# Side-chain swaps in a minibinder against a DUF3108 domain-containing protein

The target was a DUF3108 domain-containing protein from Armatimonadota, possibly a single domain of it.

Target sequence: MKSIRTALLLSLATSAILATASFQGHTLKFSGKAGDVSTYRLTGEFEAQGMTVGLSALLKSKIVSVDANGDYTVEEEQSSMVITFGGQEMPMPPSPPTRSKMKANGEVISITGDDSGEDSYRAAALTSFYYPSKAINVGDSWTFEGKGDDKLGIKPFTATYKFEAVETVGKYETAKISYTVKETGGSIPATAKGLIWLDTKASEMIKLESAWENFPTPGAPEPITGKIKVEKVD

Starting binder sequence: GPKNAEEAAAIERMIAYLEEFIAANEATIAEKSEALAALQAQEPGQENEEERQYGMRENRVLIKIAKLLLHSLEVALRRSLRQR

The two are predicted to dock like this:
């Protein structure tokens, strides 16, 4: 439960992007400020025994602090979680908030709070958005190589991104980005692929659609295969 | 520990709420395990075999969901107890 929510959304931030690179296109970087708050609606479908299990929740993300070196702390809280199966809705109480310390590029440093410690770092690493190191144009691709961390249970992985288009989503001008994340270590590698829409001004996630395979979920005995959608709530 | 009486009361309400949901999930696991065992005990290959197979899969999924929820609730309960 908390892993799906935590892993998918918790590294995102808001800020303004100044368009100083008209010849280089868009600069996408973390630029959130302490006090920034974003709320997202998560919906998901995963399969068990050939049957569909549904998930929905509200996720609230707050930037708690930004250090001088660009590392930041985000607090995340899930509420209104409902699991749906066979036409039945199984609501859950809100979980206590968690805090994650992040590098500006999207790498997770630490997770505290309701992070059972089981695969929390692995899931966070696989679902974080890793910002490009330079300004990008439509059609450009970039890759992040995650080295892993045995102490935290993070397995090596490759995240590959492509800036597909500029697209309007609601009131936001967004960079539509396709991506694939693939673990390169372990016996049953996790993968995720899909689309991310980032506000070109704030580098904030506005929308995500993702398909997961063998994805780690803290607290769950088995990896998850399914689809996730996330949409910012205004 | 709690900073004041309001925070202490909120922690106790959360503990009670979590304990109630844990008990409900334990009951669901027991109920669906019994239903699954009953279906497994029926003679295979009868007229209703497709319905029997579907029922077994459905109960397995319900048990898995309840076990997942139970684990998450138990983690939350342990944390709330530490804040007490």
């Amino acid at each position: 439960m908390k892993s799906i929510r935590t892993a998918l959304l918790l590294s995102l931030a808001t800020s303004a992007i100044l368009a100083t690179a008209s010849f280089q296109g868009h600069t996408l970087k973390f630029s959130g400020k302490a006090g920034d708050v974003s709320t997202y609606r998560l919906t998901g479908e995963f399969e068990a025994q050939g049957m569909t299990v549904g998930l929905s929740a509200l996720l609230k993300s707050k930037i708690v602090s930004v250090d001088a070196n660009g590392d930041y702390t985000v607090e995340e809280e899930q509420s209104s979680m409902v699991i749906t199966f066979g036409g039945q809705e199984m609501p859950m109480p809100p979980s206590p908030p968690t805090r994650s310390k992040m590098k500006a590029n999207g790498e997770v440093i630490s997770i505290t709070g309701d992070d059972s410690g089981e695969d929390s770092y692995r899931a966070a690493a696989l679902t974080s958005f890793y910002y490009p190191s330079k300004a990008i144009n439509v059609g450009d691709s970039w890759t992040f190589e995650g080295k892993g961390d045995d102490k935290l249970g993070i397995k090596p992985f490759t995240a590959t991104y492509k800036f597909e288009a500029v697209e309007t989503v609601g009131k936001y001008e967004t960079a539509k980005i396709s991506y694939t994340v693939k673990e390169t270590g372990g016996s049953i590698p996790a993968t995720a692929k899909g689309l991310i829409w980032l506000d070109t001004k704030a580098s904030e996630m506005i929308k995500l659609e993702s398909a997961w395979e063998n994805f780690p979920t803290p607290g769950a005995p088995e990896p998850i295969t399914g689809k996730i959608k996330v949409e910012k709530v205004d | 520990g709690p900073k004041n009486a309001e925070e202490a009361a909120a922690i106790e309400r959360m503990i009670a709420y979590l304990e109630e949901f844990i008990a409900a999930n334990e009951a669901t696991i027991a109920e669906k395990s019994e239903a699954l065992a009953a279906l497994q005990a029926q003679e295979p290959g009868q007229e209703n075999e497709e319905e029997r197979q579907y029922g077994m899969r459905e109960n397995r999924v319900l048990i898995k969901i309840a076990k997942l929820l139970l684990h998450s609730l138990e983690v939350a309960l342990r944390r709330s107890l530490r804040q007490r």

All structures and outcomes described here were computed, and none was measured in an assay.

## Round 1: R79Y

R79Y replaced Arg79 in helix 2 of the starting binder, which could not be placed reliably on the target. The predicted effect on binding was unfavorable. The variant had no dependable placement either, so contacts could not explain the loss.

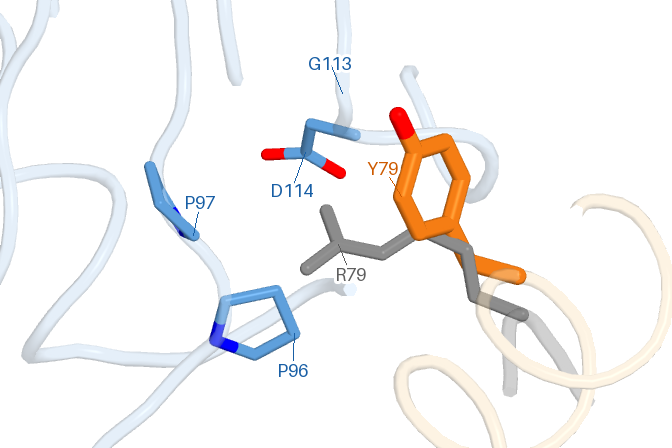
R79Y with target Pro96, Pro97 and Asp114, showing the old side chain in gray, the new one in orange and target residues in blue. Throughout, dashed lines are the polar contacts of just the one model drawn; some don't hold up in repeat predictions, and the text doesn't count them.

## Round 2: L73V

L73V shortened binder Leu73, a helix 2 residue whose contacts were unknown. As modeled, the swap appeared to impair binding. The complex remained uncertain, although β-branched valine generally suits a helix less well than leucine does.

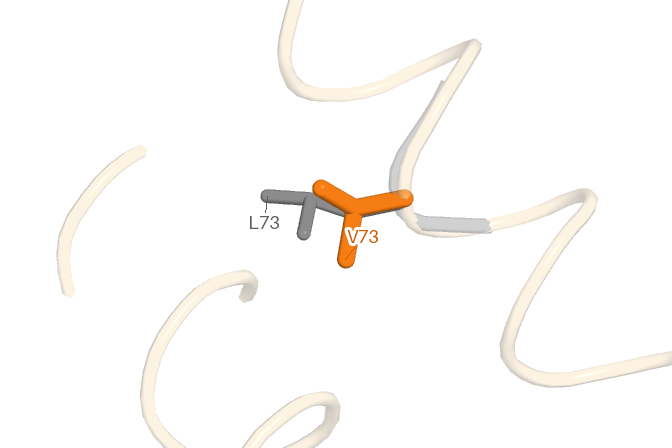
L73V, with the old binder overlaid on the new pose and no target residue near enough to draw.

## Round 3: I65L

I65L exchanged Ile65 in binder helix 2, also without assignable contacts, for its isomer. The predicted interaction with the target suffered. Only the branching of the side chain had changed, but no reliable pose showed why that mattered.

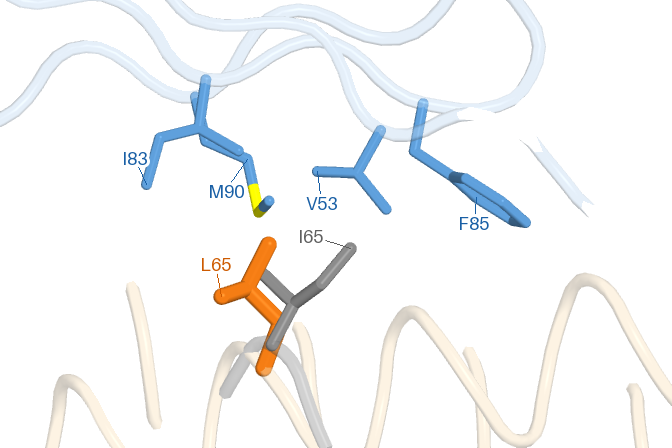
I65L with target Val53, Ile83, Phe85 and Met90.

## Round 4: R60W/L62F

R60W/L62F put aromatic rings in place of binder Arg60 and Leu62, helix 2 residues with no established partners. The pair was judged a setback for predicted binding. The placement stayed unresolved and neither swap could be singled out. The starting design remained the running best.

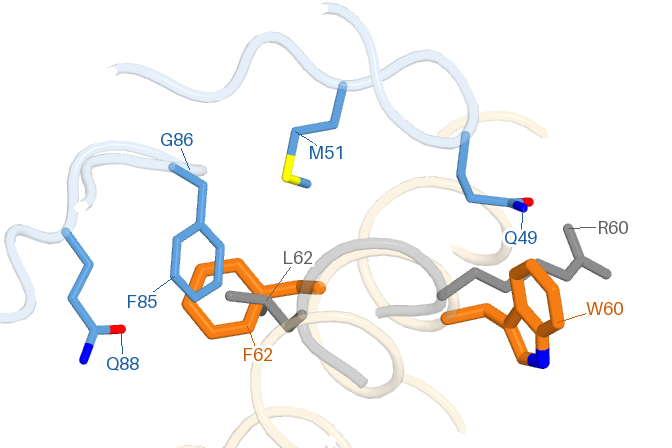
R60W/L62F with target Gln49, Met51, Phe85 and Gln88.

## Round 5: E58Y/R79H

E58Y/R79H replaced two charged residues of binder helix 2, Glu58 and Arg79, whose contacts were undefined. In short, the prediction was far better binding, and the variant became the running best.

The binder now had a well-defined pose. Its Tyr58 lay against target Met51, Phe85 and Gly86, while its His79 met target Pro96 and Asp114, hydrogen bonding to the latter. The rings may have anchored distant parts of the helix, but this round did not separate their contributions.

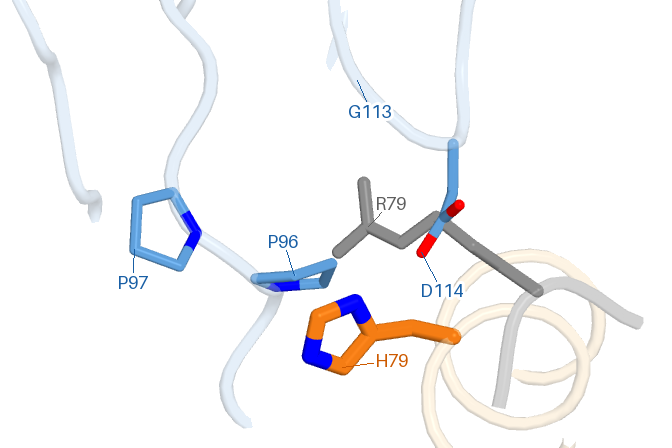
R79H with target Pro96, Pro97 and Asp114.

## Round 6: L69R

L69R replaced Leu69 in binder helix 2, which had rested on target Met92. The swap represented a gain for predicted binding and was carried forward. Arg69 kept that contact and added a hydrogen bond to the backbone of target Pro91. Arginine probably suited this loop because its aliphatic stem could pack like leucine while its polar tip reached a carbonyl.

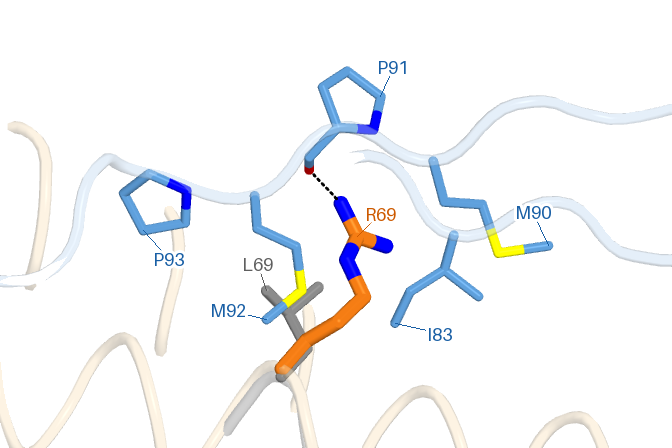
L69R with target Met90, Pro91 and Met92.

## Round 7: H79Y

H79Y altered binder His79, which contacted target Pro96 and Asp114 and hydrogen bonded to the aspartate. The computed effect on binding was essentially null, and His79 was retained.

Tyr79 lost the hydrogen bond but added target Pro97 to its packing, and binder Arg78 settled against target Asp114. These changes may have offset one another. Tyrosine had fared worse than arginine in round 1, so a ring here was apparently not sufficient in itself.

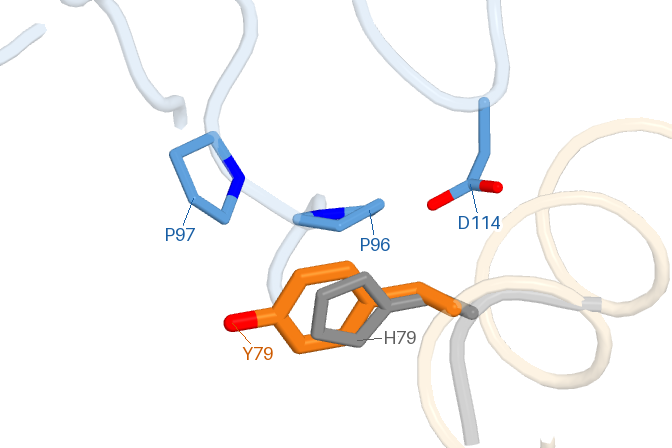
H79Y with target Pro96, Pro97 and Asp114.

## Round 8: I65G/S72N

I65G/S72N changed two residues of binder helix 2. Ile65 had nestled among target Ile83, Phe85 and Met90, whereas Ser72 had only grazed target Met92. The modeled pair appeared to weaken binding and was not kept.

The binder adopted a different pose, with Gly65 marginally touching target Asp114 and Asn72 skimming target Met92, Pro93 and Ser95. Removal of a hydrophobic anchor was a plausible cause, although S72N could have contributed.

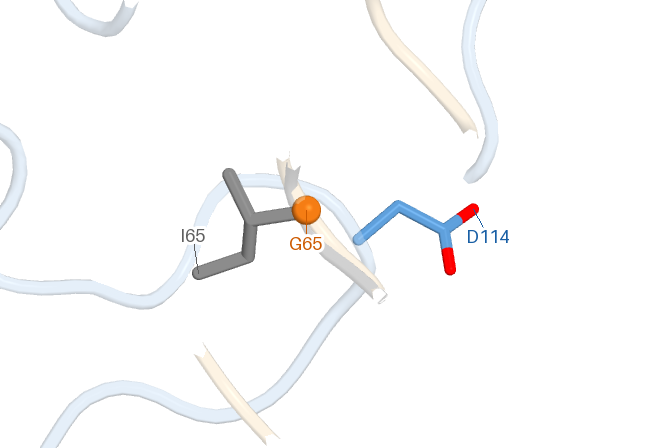
I65G with target Asp114, the old binder overlaid on the new pose.

## Round 9: R57T/R78G

R57T/R78G removed two arginines from binder helix 2. Arg57 had lain against target Gln49 and hydrogen bonded to its backbone, and Arg78 had bonded to the backbone of target Asp114. The predicted interaction suffered greatly, and the running best stood.

Thr57 contacted target Gln49 and Met51 without the hydrogen bond, and Gly78 had no stable partner. Binder Arg60 and Val61 lost target Gln49, and binder His71 lost its hydrogen bond to target Asp115. New packing of binder Phe21 and Leu68, on target Pro93 and Met92 respectively, evidently did not compensate. Both ends of the interface may have loosened, but neither swap was tested alone.

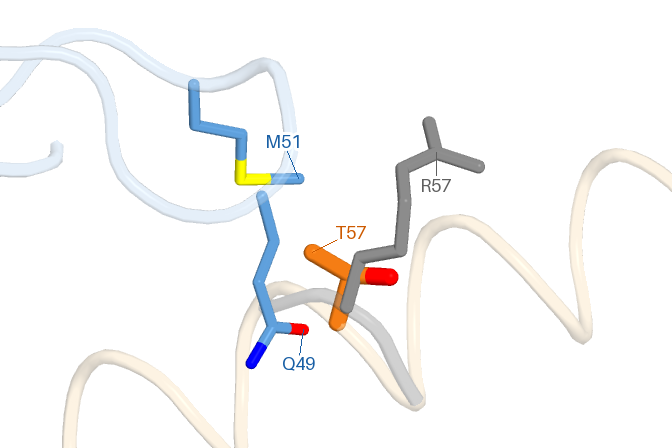
R57T with target Gln49 and Met51.

## Round 10: L73G

L73G removed the side chain of binder Leu73, which had pressed against target Pro93. In brief, much stronger binding was expected, and the variant became the running best.

Gly73 hardly reached Pro93, but binder Met14 and Phe21, both in helix 1, now packed against target Pro94 and Pro93, respectively. Clearing the side chain may have let this proline-rich loop approach helix 1. Valine had been unfavorable in round 2, in the starting background, so merely shortening leucine might not make enough room.

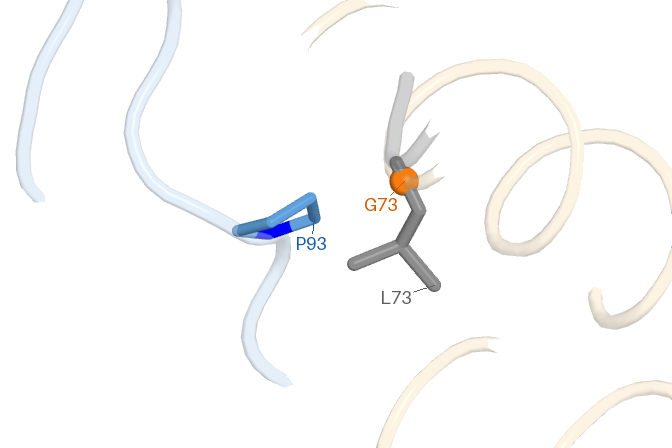
L73G with target Pro93.

## Round 11: I65F

I65F enlarged binder Ile65, which sat among target Val53, Ile83, Phe85 and Met90. The swap amounted to a loss for predicted binding and was dropped. Phe65 reached the same residues, but binder Arg60 lost contact with target Gln49, perhaps because the ring nudged the helix. Together with rounds 3 and 8, this suggested that the patch favored the shape of isoleucine as well as its hydrophobicity.

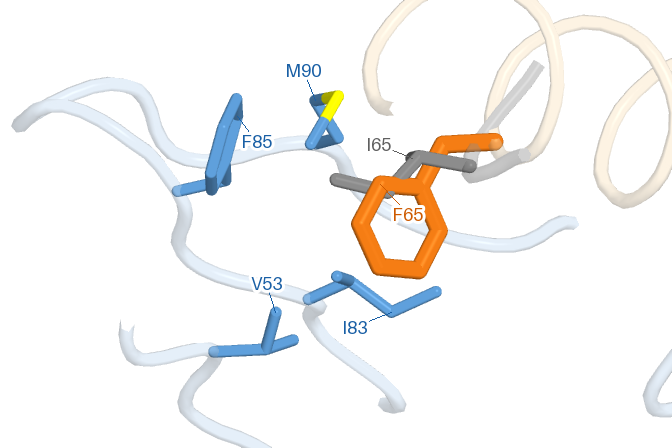
I65F with target Val53, Ile83, Phe85 and Met90.

## Round 12: R57M

R57M replaced binder Arg57, which lay along target Gln49 and Met51 and hydrogen bonded to the Gln49 backbone. The predicted effect on binding was negligible, and Arg57 stayed. Met57 kept only the packing against Gln49, while binder Lys64 gained packing against target Glu222. The hydrogen bond therefore seemed dispensable, at least when a long side chain remained.

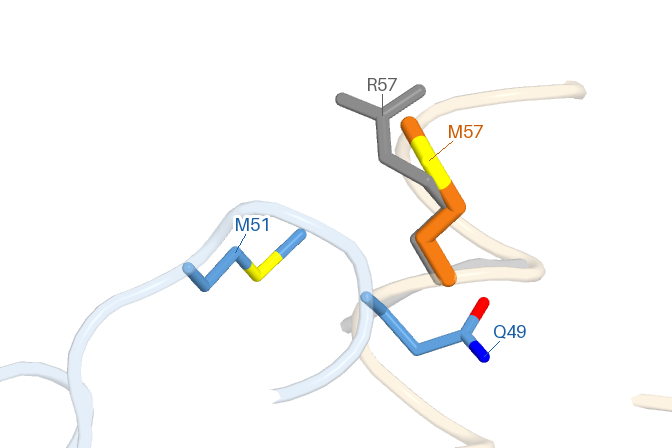
R57M with target Gln49 and Met51.

## Round 13: Y58E

Y58E returned binder Tyr58, then touching target Met51 and Phe85, to the starting glutamate. In the model, binding appeared unaffected, and the running best kept tyrosine. Glu58 touched the same residues, presumably through its methylene groups. This pointed toward R79H as the more important swap of round 5, although the intervening changes could have masked a contribution from tyrosine.

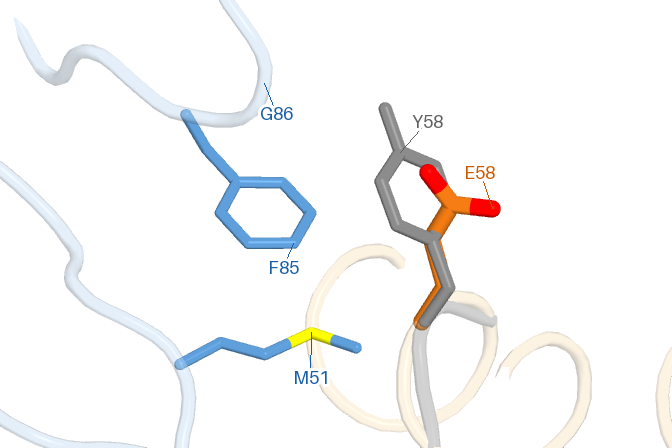
Y58E with target Met51, Phe85 and Gly86.

## Round 14: Y58K

Y58K introduced a positive charge where binder Tyr58 met target Met51 and Phe85. The computed interaction was about the same, and the swap was not adopted. Lys58 preserved both contacts. Since aromatic, acidic and basic residues performed alike, the site probably needed little more than some nonpolar surface.

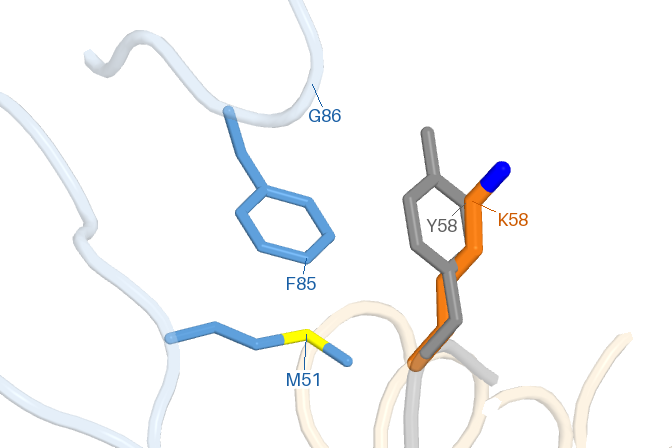
Y58K with target Met51, Phe85 and Gly86.

## Round 15: M14Q/Y58K

M14Q/Y58K changed binder Met14, which rested on target Pro94, and binder Tyr58, which lay against target Met51 and Phe85. The pair was judged neutral for predicted binding and was not carried forward. Gln14 made no persistent contact, and Lys58 retained only Phe85. The contact made by Met14 thus seemed unnecessary for sustaining the gain of round 10.

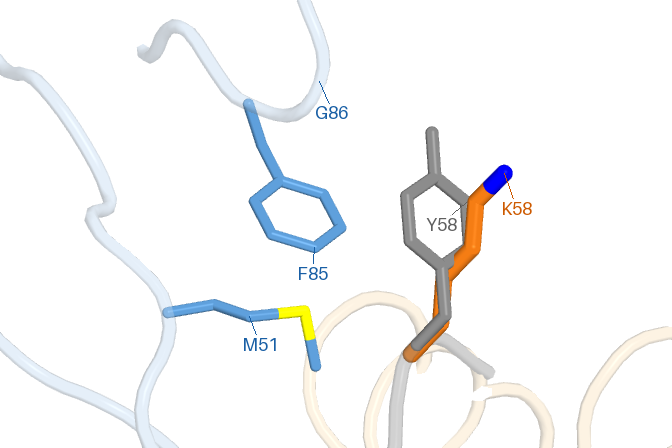
Y58K in the double variant, with target Met51, Phe85 and Gly86.

## Round 16: Y17F/L68I

Y17F/L68I made a conservative swap in each of binder helices 1 and 2. Tyr17 had brushed target Pro94, and Leu68 had lightly touched target Ile83, Met92, Gly219 and Ala220. In sum, no change in binding was expected, and the running best stood. Phe17 still only brushed Pro94, while Ile68 met target Met1. Both positions were probably peripheral enough to accept similar side chains.

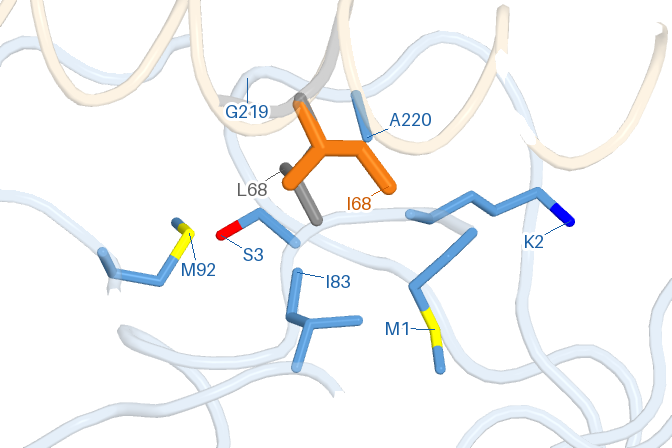
L68I with target Met1, Ile83, Met92, Gly219 and Ala220.

## Round 17: A27D

A27D added a negative charge at Ala27 in binder helix 1, which had no lasting contact with the target. The swap was inconsequential for predicted binding and was not retained. Asp27 also found no target partner, which likely explained the tolerance.

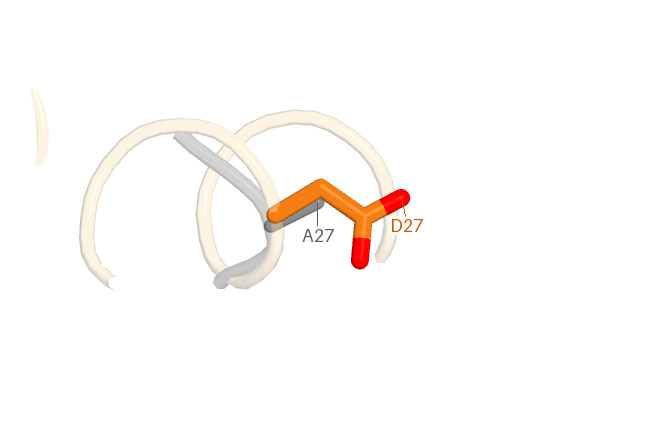
A27D, with no target residue near enough to draw.

## Round 18: R57S/G73I

R57S/G73I shortened binder Arg57, which contacted target Gln49 and Met51 and bonded to the Gln49 backbone, and enlarged binder Gly73, which skimmed target Pro93. The predicted interaction suffered severely, and the pair was rejected.

Ser57 lost the hydrogen bond and scarcely reached either partner. Ile73 pressed on Pro93, while binder Met14 lost target Pro94 and binder Ile65 lost target Val53. Renewed bulk at position 73 may have pushed the target away, consistent with round 10, but the short serine could have shared the responsibility.

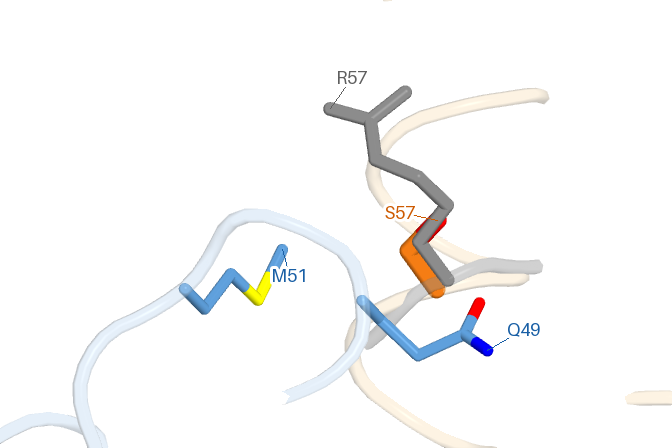
R57S with target Gln49 and Met51.

## Final design and target preferences

The best design overall was that of round 10, carrying E58Y/L69R/L73G/R79H. It had a confidently modeled interface and was predicted to bind far better than the starting design.

Final binder sequence: GPKNAEEAAAIERMIAYLEEFIAANEATIAEKSEALAALQAQEPGQENEEERQYGMRYNRVLIKIAKLRLHSGEVALRHSLRQR

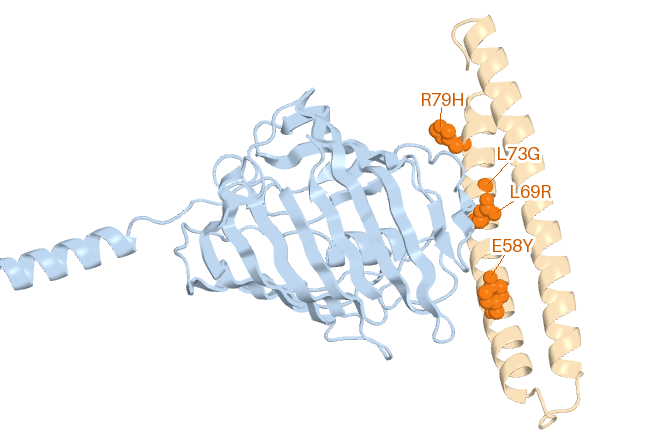
The final complex, with the target in pale blue, the binder in pale orange and side chains differing from the start as orange spheres.

The predictions favored a binder that laid helix 2 across the target's hydrophobic strand residues and adjoining loops. Binder Ile65 sat among target Val53, Ile83, Phe85 and Met90, with binder Val61 and Leu62 also covering Phe85. Along the target's proline-rich loop, the preferred binder residues were arginine at 69, combining packing with a backbone hydrogen bond, and glycine at 73, apparently making room for binder Phe21 to reach target Pro93. Histidine or tyrosine at binder position 79 served comparably against target Pro96 once a pose was established.

At the margins, binder Lys64 formed a salt bridge with target Glu222, although it was never varied. A long side chain at binder position 57, either arginine or methionine, suited target Gln49, and binder positions 14, 17, 27, 58 and 68 tolerated the swaps tried. The predictions argued against reshaping or enlarging binder Ile65 and against bulky aliphatic residues at 73. Less certainly, because the evidence came from paired swaps, they also disfavored short side chains at 57 and glycine at 65 or 78.